Target, the gamma subunit of biotin-independent malonate decarboxylase: MSLPLRSLLDALFPRGHDVAVEDSVLTGTASTDDGEVTVIGTADKLEVGVDHALALAETVLASTAAHPHRPIVMLVDTAGQRLARRDELLGINGCFAHLAQTLDLARRRGARLVTLGYGESVSGGCG

Starting design, a 64-residue minibinder: MSKPSIEVYDDDGNQVLKLVLNPGLKEKAEKQREKVREKYKDSDNRFLLYLVTNVIIAVRKAAQ

Predicted starting complex, target first:
Amino acid sequence: MSLPLRSLLDALFPRGHDVAVEDSVLTGTASTDDGEVTVIGTADKLEVGVDHALALAETVLASTAAHPHRPIVMLVDTAGQRLARRDELLGINGCFAHLAQTLDLARRRGARLVTLGYGESVSGGCG
Amino acid sequence: MSKPSIEVYDDDGNQVLKLVLNPGLKEKAEKQREKVREKYKDSDNRFLLYLVTNVIIAVRKAAQ
């Protein structure tokens, strides 16, 4: 059982959101009491590949160029991620290093970055 | 049994909130909210506080 992504977005951004999901990659914007924010993320237990990382990085770079102080919210689907090597998912290989550098640039230019891991956690006591 | 959960990290990568939908969630959520408010009371990071509040609302709705 998990929090449905749509319900999470509605609750996080009750003033409205325009977030597209394509190939389990989230990109878009949302409205808050303090203005618009850039939204990026993953869904559907996505194992992030090169094309996914490049799409995320492109969105971050565009946000930084147009709105350097606009906050960036990253929604990460944590379900199933324990089967992948997490350091390779967002780590230092070429495509993930590029994404990490674009996020670091955004932060240095003044963007607040907030990361939300959403998904499922295993309850204790089942065994 | 899996339960819905959410974790929030600040821009330095520190975990500021972790909530699992289980009994006692309301008390845990309020305690963590106050911890975040105290840690960031003199900060200009109002966006983090705004988002944490909305996360708590979302998690409480899912627990209903």
């Amino acid at each position: 059982m998990s929090l449905p992504l749509r319900s999470l977005l509605d609750a996080l951004f009750p003033r409205g959101h325009d977030v597209a999901v394509e190939d389990s990659v989230l990109t878009g914007t949302a409205s808050t009491d303090d203005g618009e924010v850039t939204v990026i993320g993953t869904a559907d237990k996505l194992e992030v590949g090169v094309d996914h990382a490049l799409a995320l990085a492109e969105t971050v770079l565009a946000s930084t160029a147009a709105h350097p102080h606009r906050p960036i919210v990253m929604l990460v689907d944590t379900a199933g991620q324990r089967l992948a090597r997490r350091d390779e998912l967002l780590g230092i290989n070429g495509c993930f290093a590029h994404l990490a550098q674009t996020l670091d640039l955004a932060r240095r230019r003044g963007a607040r970055l907030v990361t939300l891991g959403y998904g499922e956690s295993v309850s204790g006591g089942c065994g | 049994m899996s339960k819905p959960s959410i974790e929030v990290y600040d821009d330095d990568g520190n975990q500021v909130l972790k909530l699992v939908l289980n009994p006692g969630l309301k008390e845990k959520a309020e305690k963590q909210r106050e911890k975040v408010r105290e840690k960031y009371k003199d900060s200009d990071n109002r966006f983090l506080l705004y988002l944490v509040t909305n996360v708590i609302i979302a998690v409480r709705k899912a627990a209903q």

The binder's first strand pairs with an exposed target strand, making backbone hydrogen bonds from Thr115 to Ser121. Its second helix covers a neighbouring hydrophobic patch formed by the target's Leu12, Phe13, Val37, Pro71, Val73, Val114 and Leu116. At the rim, binder aspartates meet the target's Arg107 and Arg112. All structures and effects here come from computational prediction, and real binding may differ.

## Step 1: Asp10→Glu/Phe47→Leu

The Asp10→Glu/Phe47→Leu change seems to hurt predicted binding. Asp10 only grazes the target's Leu113, and glutamate finds no steady partner. Leu47 keeps the target's Val37, Pro71 and Val114 but loses Val73, and the binder shifts position. Leucine may underfill the ring's space, though either mutation could be responsible. The starting design remains the running best.

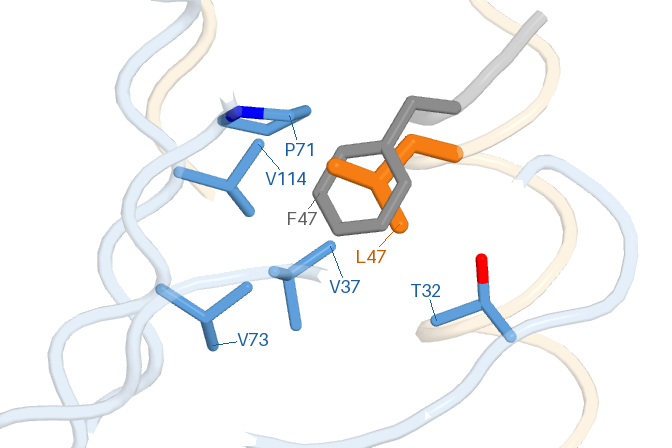
Phe47→Leu near target Val37, Pro71, Val73 and Val114, with the old side chain gray, the new one orange and target residues blue. Each close-up shows one of several predicted models, with close polar atoms joined by dashes; the text goes by what most predictions agree on, which may be fewer bonds.

## Step 2: Asp11→Ala

Should Asp11→Ala be adopted, the model predicts a weaker hold on the target. Asp11 forms a salt bridge with the target's Arg112, while its backbone bonds to Arg107 and Leu113. With alanine, the binder has no reliable placement. Alanine could still make backbone bonds, so the missing carboxylate is the likely cause, and Asp11 stays.

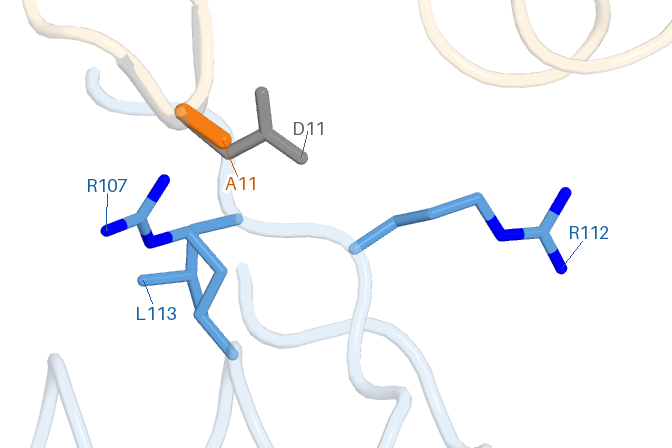
Asp11→Ala beside target Arg107, Arg112 and Leu113.

## Step 3: Phe47→Thr/Leu48→Lys

The thing to know about Phe47→Thr/Leu48→Lys is that it greatly weakens the predicted interaction. Both original side chains lie against the target's Val114, with Phe47 reaching further across the patch, and the variant cannot be placed with confidence. A small polar residue and a charge probably make a poor cover for this greasy surface. The pair is dropped.

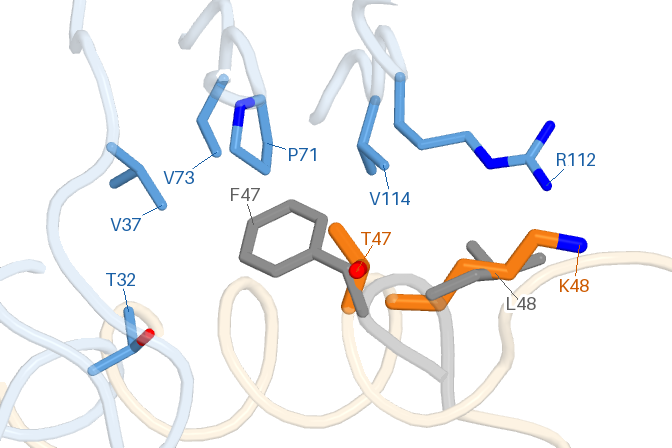
Phe47→Thr/Leu48→Lys laid onto the earlier pose, near target Val37, Val73 and Val114.

## Step 4: Leu51→Lys

Next comes Leu51→Lys, which hurts predicted binding badly. Leu51 sits in the middle of the patch, among the target's Leu12, Phe13, Val73, Val114 and Leu116. Lysine would presumably have to bury its charge there without a partner, and no convincing complex emerges. Leucine stays.

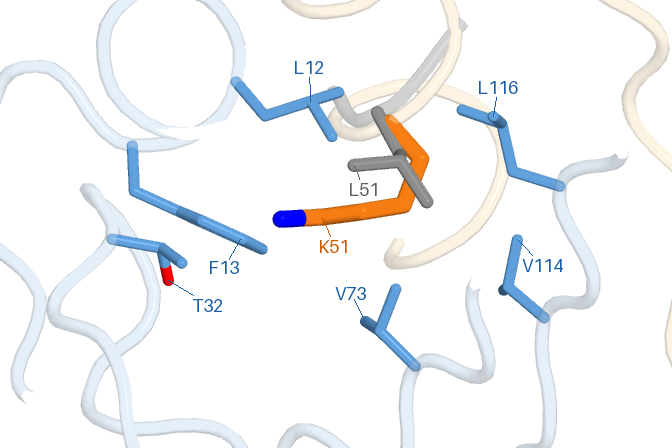
Leu51→Lys among target Leu12, Phe13, Val73, Val114 and Leu116.

## Step 5: Asp10→Phe/Tyr50→Val

Asp10→Phe/Tyr50→Val in the binder is expected to lower affinity sharply. Tyr50 rests against the target's Thr32 and Asp33, a loop that valine may be too short to reach. Phe10, meanwhile, puts a large hydrophobic group into an acidic binder loop. The variant's position is uncertain, the two effects cannot be separated, and neither mutation is kept.

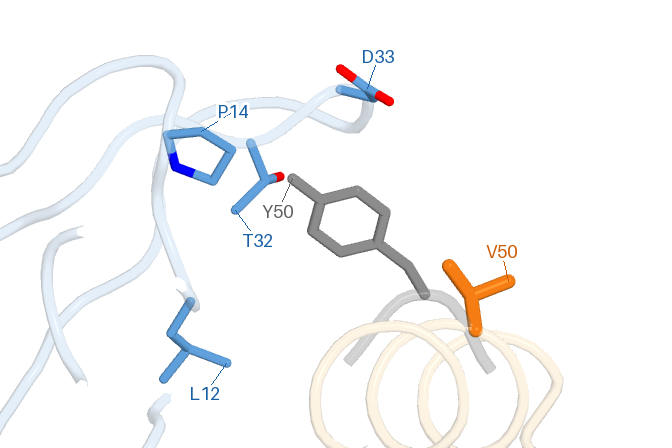
Tyr50→Val beside target Thr32 and Asp33.

## Step 6: Met1→Leu/Phe47→Lys

The Met1→Leu/Phe47→Lys change seems very harmful in the prediction, and no dependable binding mode remains. Met1 bonds to the target's Ser123 through its backbone, which leucine could also do. Suspicion therefore falls on Lys47, a charge where the ring covered the target's Val37, Pro71 and Val73, although it is not tested alone. Both are discarded.

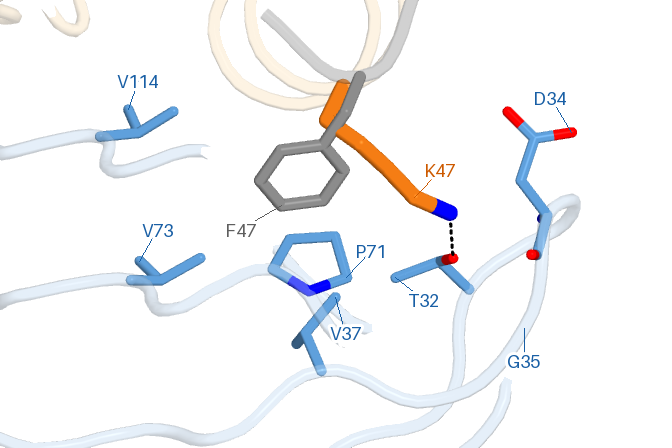
Phe47→Lys near target Val37, Pro71, Val73 and Val114.

## Step 7: Asn54→Ser

With Asn54→Ser, the target should be held about as tightly as before, by the model's reckoning. Asn54 touches the target's Leu12 and hydrogen-bonds to its backbone. Serine keeps the contact but loses the bond, which suggests that the bond adds little. The running best is still the starting design.

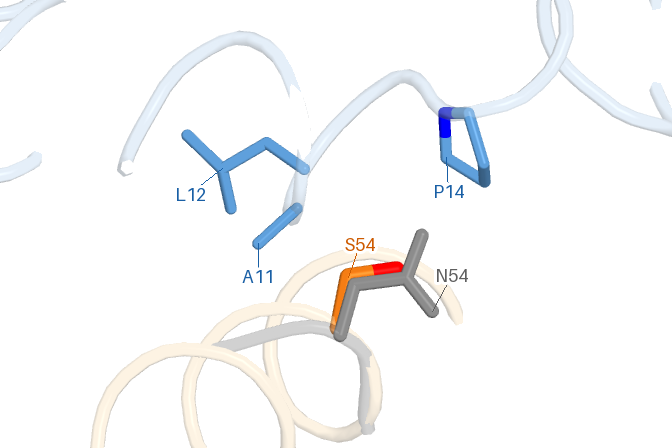
Asn54→Ser beside target Ala11, Leu12 and Pro14.

## Step 8: Leu51→Met

The point about Leu51→Met is that it strengthens the predicted interaction. Methionine keeps the target's Phe13, Val73 and Val114 while giving up Leu12 and Leu116. Nearby, binder Asn45 gains a hydrogen bond to the target's Arg112, Phe47 comes against that same arginine, and Tyr50 bonds to the backbone of target Asp33. Binder Arg46 loses its salt bridge to target Asp34.

Flexible like lysine but uncharged, methionine may let the helix settle more comfortably on the patch. This design becomes the running best.

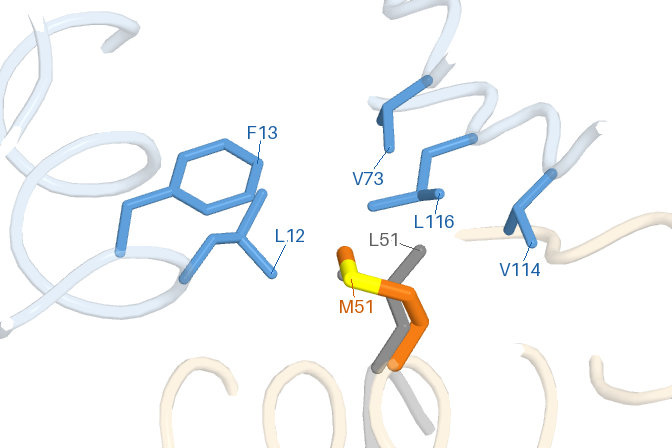
Leu51→Met among target Leu12, Phe13, Val73, Val114 and Leu116.

## Step 9: Asp11→Pro/Asn45→Ser

Now consider Asp11→Pro/Asn45→Ser, which does major damage to predicted binding. Pro11 stays against the target's Arg107 and Leu113, but with neither a carboxylate nor a backbone NH, it loses the Arg112 salt bridge and the hydrogen bonds to Leu113. Ser45 also lets go of target Arg112. Releasing this arginine from both sides plausibly explains the cost, and the pair is set aside.

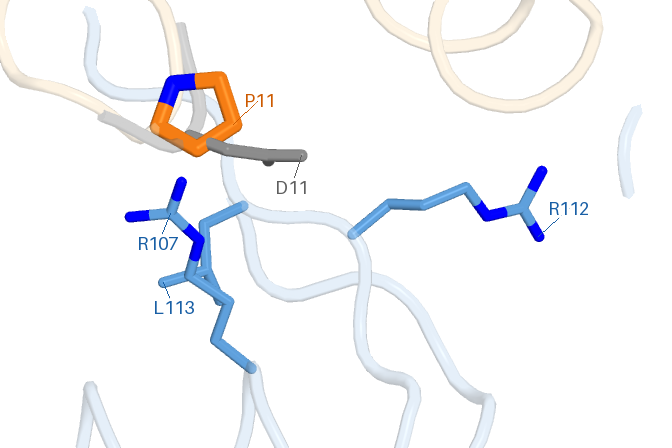
Asp11→Pro beside target Arg107, Arg112 and Leu113.

## Step 10: Asp10→Glu/Asp11→His

Asp10→Glu/Asp11→His is expected to reduce affinity severely, and the model cannot settle on a complex. Histidine cannot replace the negative charge that Asp11 offers the target's Arg112, which fits the results with alanine and proline. Glu10 may contribute too. Both aspartates stay.

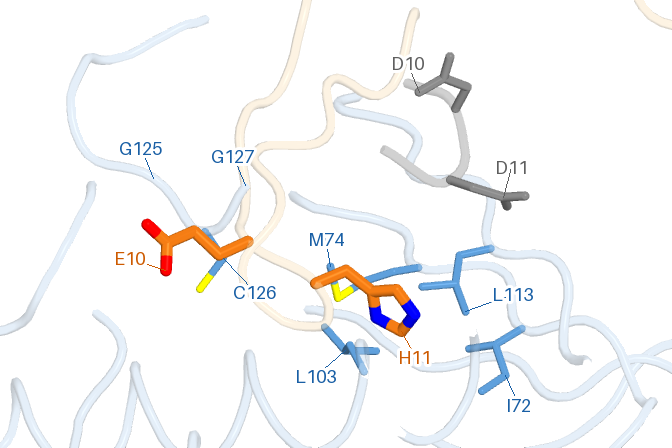
Asp10→Glu/Asp11→His laid onto the earlier pose, with target Ile72, Met74, Leu103 and Leu113.

## Step 11: Tyr50→Phe

The Tyr50→Phe change seems to do essentially nothing to predicted binding. The ring still lies against the target's Thr32 but loses Asp33, including the hydrogen bond to its backbone, while binder Met51 picks up target Leu116. The hydroxyl thus looks dispensable. The running best keeps its tyrosine.

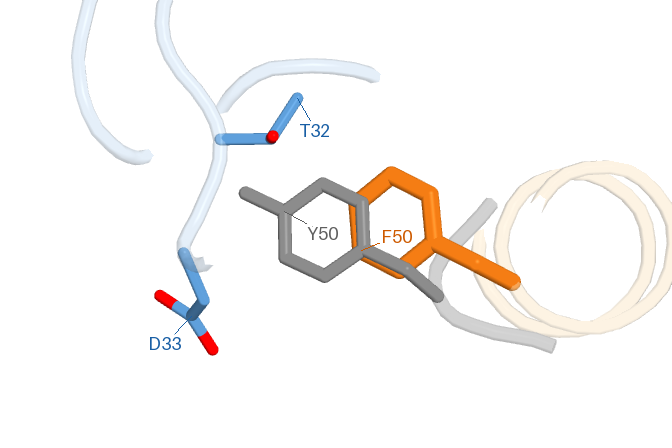
Tyr50→Phe beside target Thr32 and Asp33.

## Step 12: Tyr9→Gln/Asp10→Glu

Should Tyr9→Gln/Asp10→Glu be adopted, the target is predicted to be held far more weakly. Tyr9 pairs with the backbone of the target's Thr115 and also leans on that residue, whereas the variant has no well-defined position. Glutamine could make the same backbone bond, so the contacts do not settle the cause. Every variant with Glu10 has fared worse, but always with a second mutation. Neither is kept.

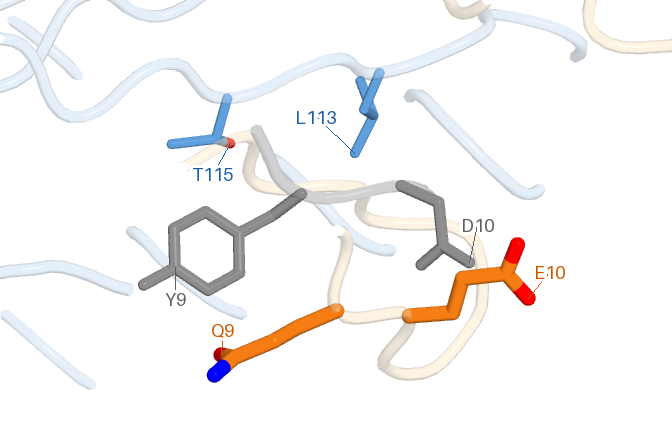
Tyr9→Gln/Asp10→Glu laid onto the earlier pose, beside target Leu113 and Thr115.

## Step 13: Met1→Asn/Tyr9→Thr

What matters about Met1→Asn/Tyr9→Thr is that it strengthens the modelled interaction. Position 1 has no steady target contact before or after. Thr9 keeps the backbone bond to the target's Thr115 without the ring's packing, and binder Asp11 now rests against target Leu113.

Threonine is β-branched and favors strands more than glutamine does, so it may steady the pairing, though Asn1 could share the credit. Both mutations enter the running best.

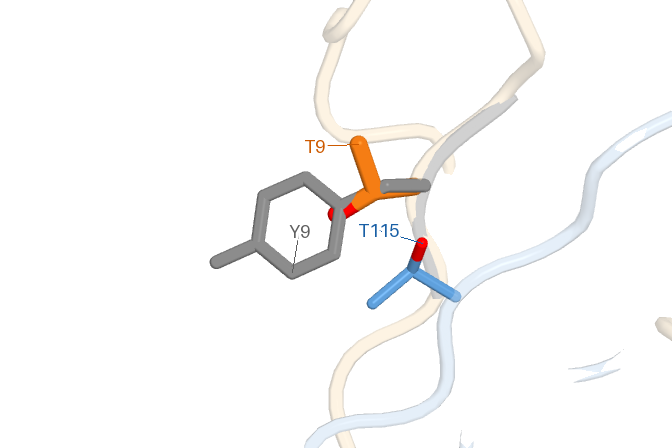
Tyr9→Thr beside target Thr115.

## Step 14: Leu21→Met/Val55→Ala

Let's turn to Leu21→Met/Val55→Ala, which helps predicted binding. Both positions actually loosen their contacts: Met21 only brushes the target's Leu3, where leucine sat firmly, and Ala55 only skims the target's Leu12 and Leu116, where valine pressed on Leu116. Binder Phe47 also leaves target Arg112.

The gains are along the binder's strand, where Ser5 pairs with the backbone of target Gly119 and Ile6 meets target Leu116. Perhaps one or both mutations make room for the strand to seat. The pair is carried forward.

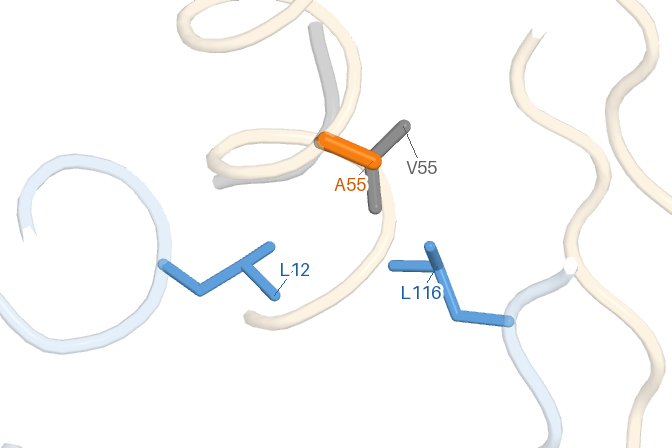
Val55→Ala beside target Leu12 and Leu116.

## Step 15: Pro4→Ser/Glu7→Tyr

Pro4→Ser/Glu7→Tyr is expected to lower affinity a great deal. Ser4 trades proline's contact with the target's Leu3 for hydrogen bonds to the backbone of target Met1 and Ser2. Tyr7 still pairs with target Gly117, but binder Ser5 loses its bonds to target Gly119, and binder Ser2 no longer rests against target Glu120. This end of the strand appears to loosen, and a new contact between binder Ala62 and target Leu3 does not compensate. The running best is unchanged.

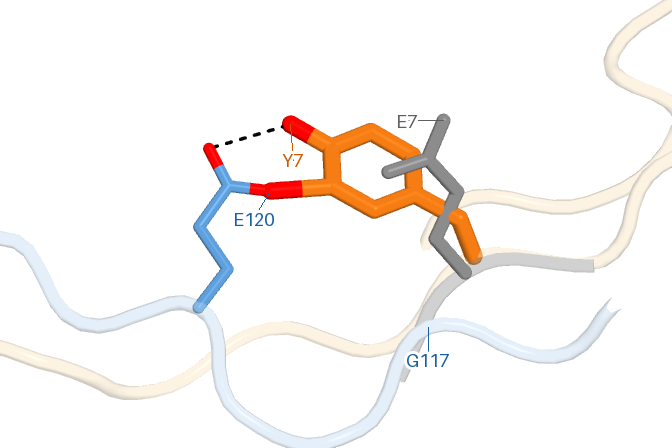
Glu7→Tyr near target Gly117 and Glu120.

## Step 16: Pro4→Ser

On its own, Pro4→Ser also seems to hurt predicted binding, though less than the pair did. Serine again leaves the target's Leu3 and bonds to the backbone of target Met1 and Ser2. Proline's nonpolar contact and rigidity are probably worth more than those bonds, and the comparison suggests that Tyr7 adds harm of its own. Pro4 stays.

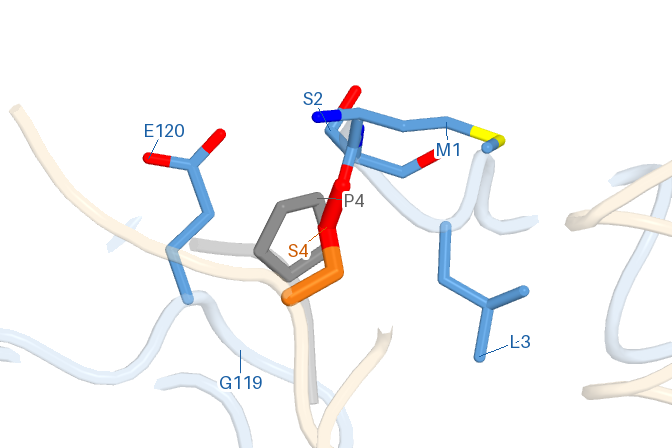
Pro4→Ser near target Met1, Ser2 and Leu3.

## What the target wants

The best design overall comes from step 14 and carries Met1→Asn/Tyr9→Thr/Leu21→Met/Leu51→Met/Val55→Ala. It is predicted to bind far better than the start, with a confidently modelled interface.

Final design: NSKPSIEVTDDDGNQVLKLVMNPGLKEKAEKQREKVREKYKDSDNRFLLYMVTNAIIAVRKAAQ

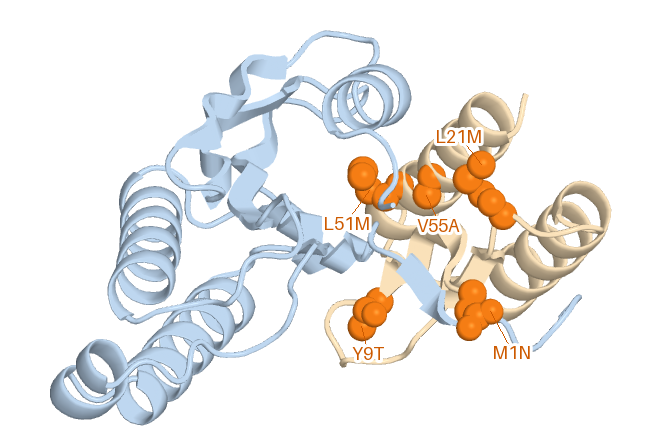
The final complex, with the target pale blue, the binder pale orange and side chains that differ from the start as orange spheres.

The predictions favor a binder strand that stays paired with the target from Thr115 to Ser121, with proline at position 4 and with Ile6 and Val8 against the target's Leu116. Binder position 9 needs no ring, and threonine serves well. At the rim, they favor Asp11 facing the target's Arg112, supported by binder Asp44 and Asn45, with binder Asp12 facing target Arg107.

Over the hydrophobic patch, the preferred binder residues are Phe47, Leu48 and a flexible, nonpolar Met51, with the small Ala55 favored in combination with Met21. The binder's edges are more forgiving, accepting either tyrosine or phenylalanine at 50 and asparagine or serine at 54. The changes to avoid, on these predictions, are putting charge into the patch, removing the carboxylate at 11 and loosening the paired strand.